How can a small protein grip a surface where negatively charged carboxylates lie among aromatic rings? The first are costly to strip of water, while the second favor burial. This site on aminoglycoside N(6')-acetyltransferase type 1, from Alphaproteobacteria, poses that problem to a 72-residue minibinder. Every structure, gain, loss and tie described here is computed rather than measured.

Target sequence: MISFRPVTMEDLPLLSDWMARPHWREWWGDPTEELGYVREMLTGQDTTRPYFFQIDGKETGYIQVWFIKDQKNTEWVEDYPWLELLPDEAVGVDLSIASAADLSKGIGTRVLSAFVEKLRREGYDRIIIDPDPANLRAVNAYRKAGFREIEDLLGRTDDCLLMEHNNEEGVS

Starting binder: GLTPEQERALRAAARSGDPAELVRVAAQVLRENPGSVKEIKEYWRLARPLNPAWYFPSSRQFLRRVRAAVRR

Co-folded model of the target and the binder:
Amino acid sequence: MISFRPVTMEDLPLLSDWMARPHWREWWGDPTEELGYVREMLTGQDTTRPYFFQIDGKETGYIQVWFIKDQKNTEWVEDYPWLELLPDEAVGVDLSIASAADLSKGIGTRVLSAFVEKLRREGYDRIIIDPDPANLRAVNAYRKAGFREIEDLLGRTDDCLLMEHNNEEGVS
Amino acid sequence: GLTPEQERALRAAARSGDPAELVRVAAQVLRENPGSVKEIKEYWRLARPLNPAWYFPSSRQFLRRVRAAVRR
């Protein structure tokens, strides 16, 4: 069973403790820096919404949703001009799996499919992901989760491959 | 372009197996050469397969961390 839990301000002391553990340091960068990024999300300096995900009651990784409209108003457009090609209502997903040894390619597909279903129930209909195209394992896992390359954007998205979740794949 | 010294520093940081070191060096290079984003991202790609401790799922997340380090 896969579940998602929003990170909250009350989680910051516990999150700091988790980030200090050896297996979390493999997954998370420097704990002080990573806690700072999450704090920016929780204070609204970054509108990204962070979640922990659990598989069968075990904390297994981190997933977040970010909002295209909010990034269009930032300096990120200079680095990623393709943001202007996406509709304002679109949302993006970033998935981080704690360890390659603990998380097979099938786990990533399952977690992503469940998170997309959650987002669609919450009213988000345009859901994208932007993997590095050289990361064939991730691209294949995302394709299995119902994401497809955005054909009109092929060759126009620099070092990112933009994929959008397709409703015809039976998710909503 | 990057200077040879900047390229050597980035390559050494990418090969170190230490993500925080790569972010630190990339931030220094970006301060010195604000137009170097594409070049800096190549060194993230170089580092990514070396160690399961690498936590940057995309170049966008890597660059976010580099830019935060520049602001500090």

Each mutant carries substitutions in the incumbent, the best binder design so far.

## Mutant 1

What does K41Y do in helix 3?

Result: It comes out behind in the prediction and is dropped. K41 hydrogen-bonds to target Y80 and pairs with target D159. Tyrosine cannot supply that charge, which may explain why the mutant has no reliable placement.

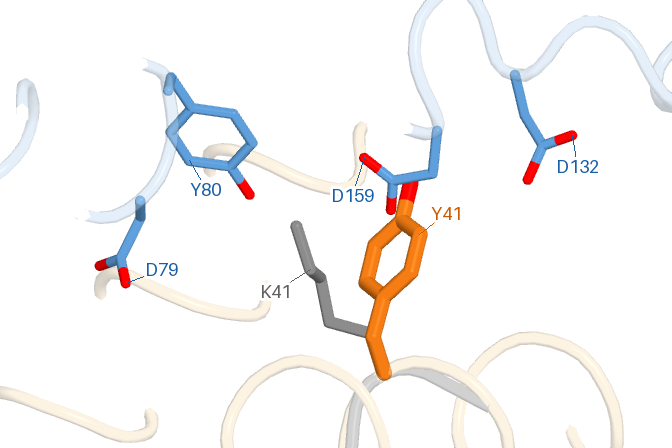
K41Y overlaid on the incumbent's pose, with the old side chain gray, the new one orange and target D79, Y80, D132 and D159 blue. Throughout, dashed lines are the polar contacts of just the one model drawn; a bond that most other predictions lack is treated as absent in the text.

## Mutant 2

How does S58H, in the loop before helix 4, fare?

Result: The modelled interface deteriorates, so serine stays. S58 only grazes target D130, and with histidine the docking becomes uncertain. The ring may be too bulky here.

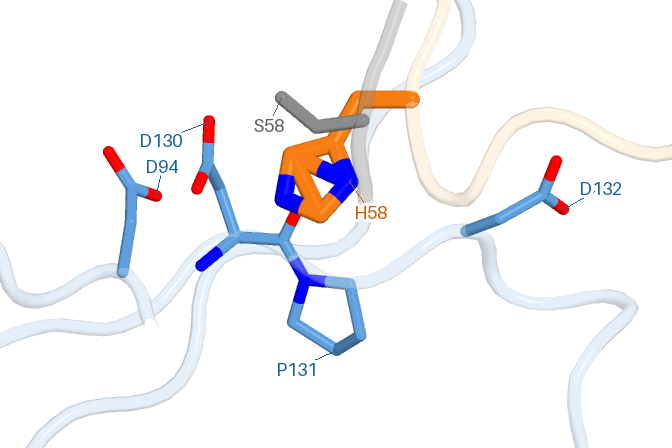
S58H beside target D94, D130, P131 and D132.

## Mutant 3

What follows from R45Y in helix 3?

Result: The prediction is about level, and the incumbent stands. Salt bridges to target D132 and D159 give way to a hydrogen bond with D159, perhaps partial compensation. The binder shifts, and its L63 leaves target D79.

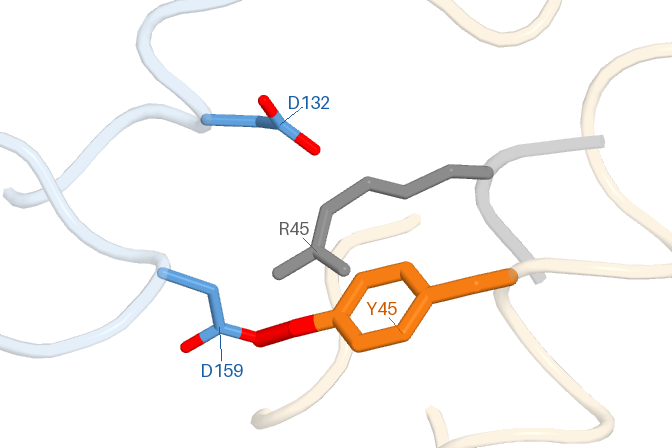
R45Y near target D132 and D159.

## Mutant 4

What happens with Y55P+L63M+R64F, spanning helix 4 and the preceding loop?

Result: This mutant comes out far behind in the prediction and is discarded. In the incumbent, Y55 rests against target E26 and W27, L63 meets target W76, D79 and Y80, and R64 pairs with target E40 and D46. The mutant cannot be placed reliably, and no single substitution can be blamed.

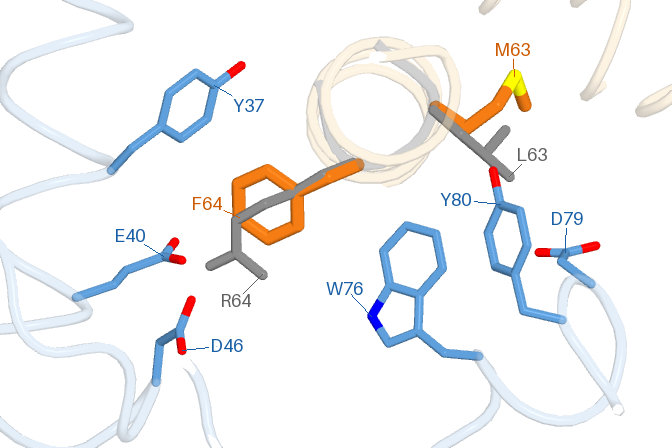
L63M+R64F overlaid on the incumbent's pose, among target Y37, E40, D46, W76, D79 and Y80.

## Mutant 5

How does the charge reversal R67E in helix 4 compare?

Result: It falls behind in the prediction, so arginine remains. R67 lies against target W76 and forms a salt bridge with target D79. Glutamate probably repels that aspartate, and no dependable arrangement emerges.

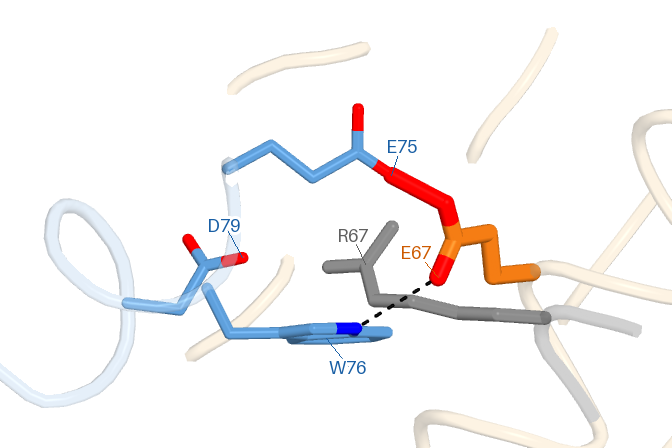
R67E with target E75, W76 and D79.

## Mutant 6

What does R60M do in helix 4?

Result: The modelled interface deteriorates, and R60 is retained. Arginine lies along target W66 and Y80 while pairing with target D94 and D130. Methionine leaves the docking unresolved, suggesting that this incumbent depends on those salt bridges.

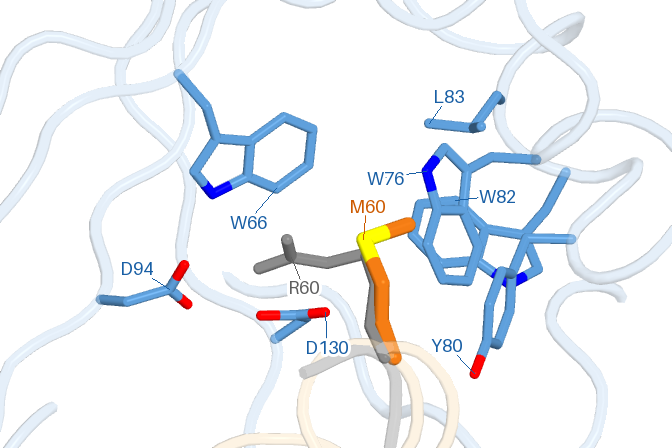
R60M among target W66, Y80, D94 and D130.

## Mutant 7

Where does R48Q, in helix 3, rank?

Result: It comes out ahead in the prediction and becomes the incumbent. A salt bridge to target D132 is exchanged for a hydrogen bond to target N135. The binder moves, and its S59 loses a hydrogen bond to target D159. A shorter, neutral amide may suit this spot better.

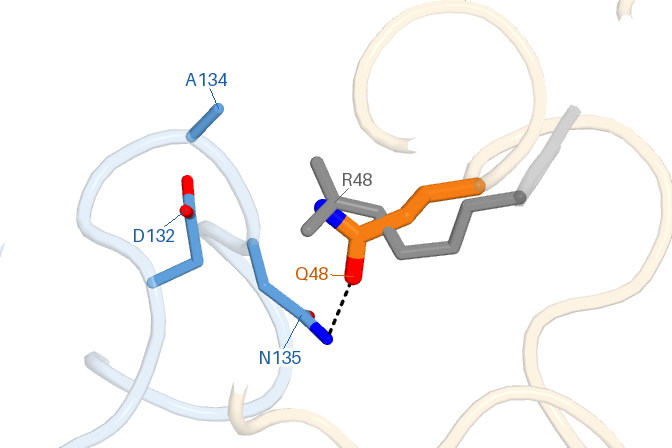
R48Q beside target D132, A134 and N135.

## Mutant 8

What is the effect of V37M in helix 3?

Result: The modelled interface deteriorates, so valine stays. Either side chain merely brushes target D79. Binder A20 and R67 gain contacts with target G29 and W76, respectively, which leaves the decline unexplained.

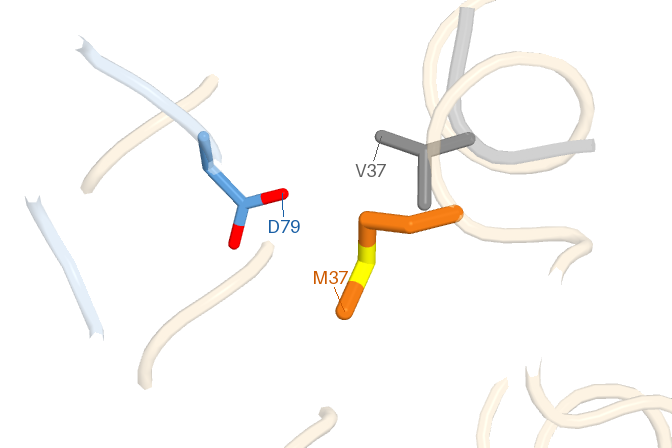
V37M near target D79.

## Mutant 9

How does P19L in helix 2 fare?

Result: It roughly ties in the prediction and is not adopted. Proline has no consistent partner, whereas leucine meets target W27 and W28 and makes a backbone hydrogen bond with target E26. The binder shifts and its R45 loses the salt bridge to target D159, possibly offsetting those gains.

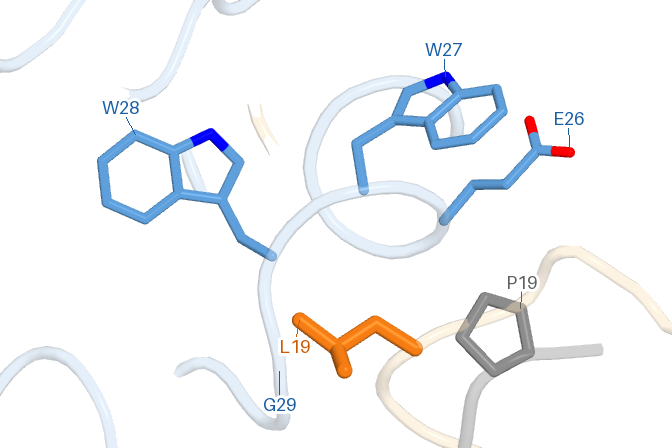
P19L alongside target E26, W27, W28 and G29.

## Mutant 10

What does the loop substitution S58K bring?

Result: The mutant comes out behind in the prediction and is set aside. Where serine makes only glancing contact, lysine pairs with target D94 and D130 and hydrogen-bonds to the backbone of target V93. However, the binder moves, and its W44, Q48 and L63 lose contacts. As with histidine, size may be the difficulty.

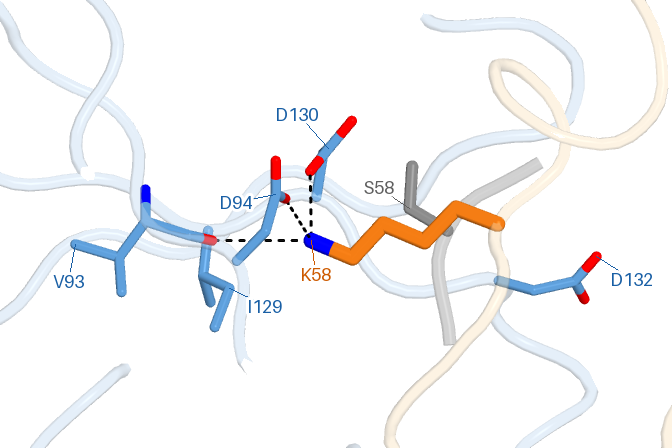
S58K among target V93, D94, D130 and D132.

## Mutant 11

What about P57M, in the same loop?

Result: The modelled interface improves, and M57 is carried forward. Proline touches target A138 and shares a backbone hydrogen bond with target D132, while methionine has no lasting partner. Removing proline may let the loop rearrange: in the shifted pose, binder A53 reaches target W27, and binder Y55 reaches target L103 and N135.

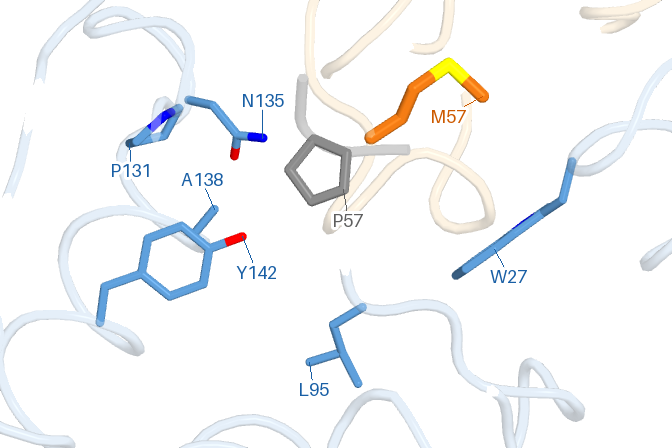
P57M with target W27, L95, N135, A138 and Y142.

## Mutant 12

How does R60M fare alongside the incumbent's R48Q+P57M?

Result: This time the prediction barely changes, and the incumbent keeps arginine. Methionine gives up the salt bridges to target D94 and D130 but nestles against target W66, W76 and Y80. New contacts, including a salt bridge from binder D18 to target R25, may compensate in this background.

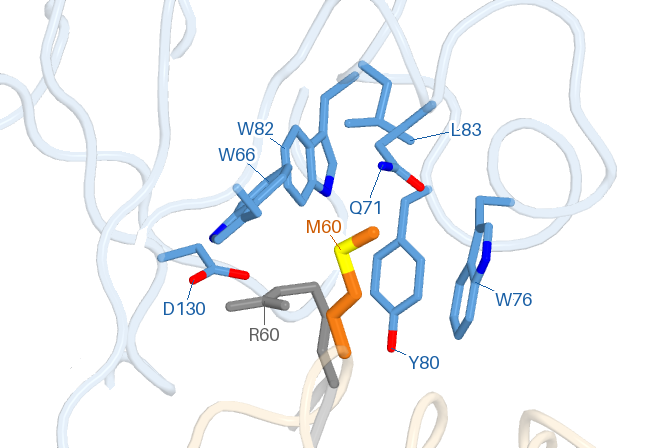
R60M amid target W66, W76, Y80 and D130.

## Mutant 13

What does R64F do by itself in helix 4?

Result: It comes out ahead in the prediction and joins the incumbent. Both side chains contact target Y37 and W76, but a neutral ring plausibly fits these aromatics better, and R64 has already lost its original salt bridges. Hydrogen bonds also rearrange, with binder S59 switching from target Y80 to D132. A substitution from a losing combination can thus help in another setting.

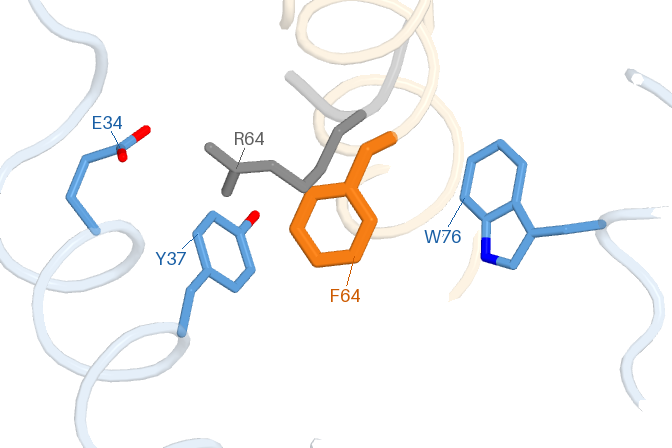
R64F beside target E34, Y37 and W76.

## Mutant 14

Where does V37R, in helix 3, rank?

Result: The modelled interface holds about steady, and valine remains. Arginine turns a faint contact with target D79 into a salt bridge, whose benefit may be cancelled by the cost of ordering a flexible side chain.

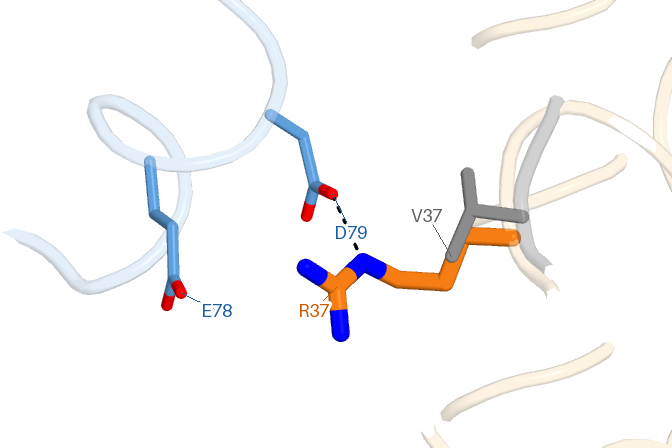
V37R near target E78 and D79.

## Mutant 15

What happens with P19L+R45G+Y55E, in helix 2, helix 3 and the following loop?

Result: The modelled interface improves, and all three are kept. L19 extends proline's contact with target W28 to G29. G45 gives up the salt bridges to target D132 and D159. E55 loses tyrosine's contacts with target L103 and A138 but pairs with the positively charged target R137. That pairing may help, though the gain can only be assigned to the set.

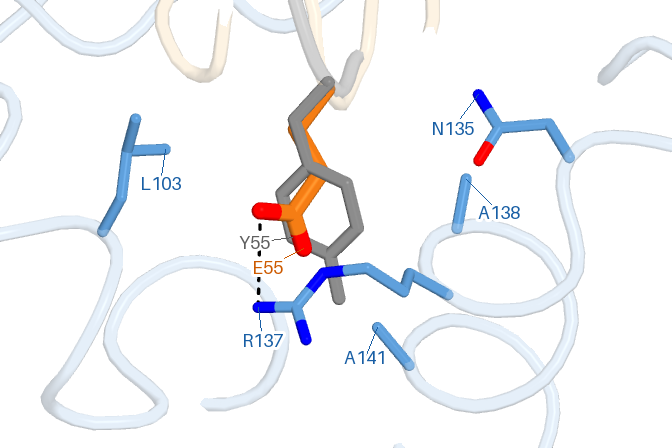
Y55E with target L103, N135, R137, A138 and A141.

## Mutant 16

How does R72K, at the binder's C-terminus, compare?

Result: The prediction is essentially unchanged, so arginine stays. Both residues form a salt bridge with target E33, suggesting that either positive group serves.

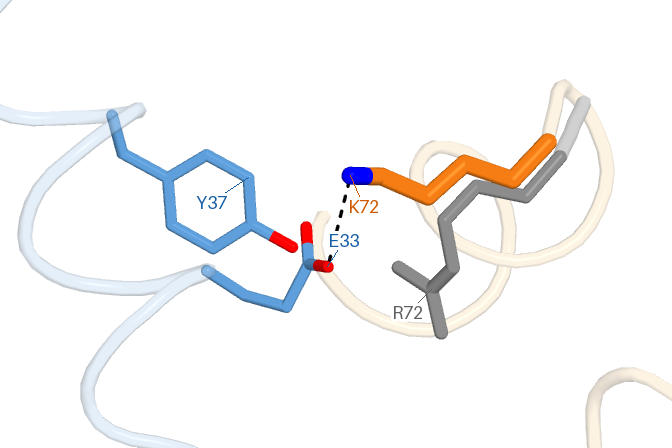
R72K beside target E33 and Y37.

## What the predictions favor

The best design overall is mutant 15, carrying P19L+R45G+R48Q+Y55E+P57M+R64F. It comes out far ahead of the start in the prediction.

Final binder: GLTPEQERALRAAARSGDLAELVRVAAQVLRENPGSVKEIKEYWGLAQPLNPAWEFMSSRQFLFRVRAAVRR

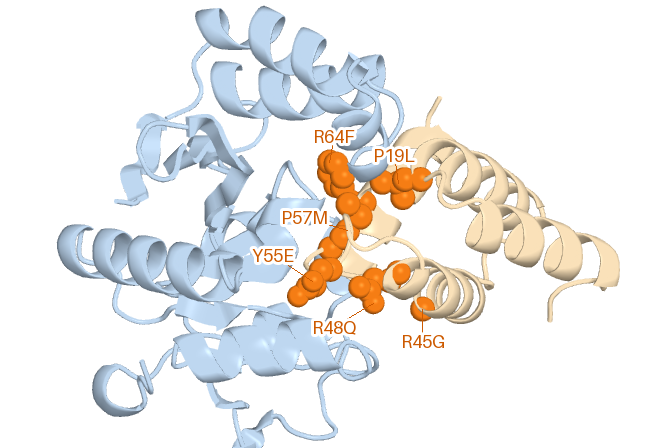
The whole final complex, with the target pale blue, the binder pale orange and side chains that differ from the start as orange spheres.

The predictions favor positive side chains facing particular target acids: binder K41 at D159, R67 at D79, and R60 at D94 and D130, although methionine at 60 is tolerated in one background. Binder R65 pairs with target E34, and arginine or lysine at 72 with target E33. Elsewhere, the best design offers a neutral Q48 to target N135 and an acidic E55 to target R137.

Nonpolar side chains carry much of the rest. Binder L63 and F64 cover the target's Y37, W76 and Y80, and binder L19 meets target W28. Binder F56, never varied, sits among target L95, I97, L103 and Y142, and methionine is preferred to proline beside it at 57.

In the binder, the predictions disfavor tyrosine at 41, glutamate at 67, methionine at 37, histidine or lysine in place of the small S58, and the combination Y55P+L63M+R64F. An added salt bridge alone does not assure better predicted binding, especially when it comes with the loss of other contacts.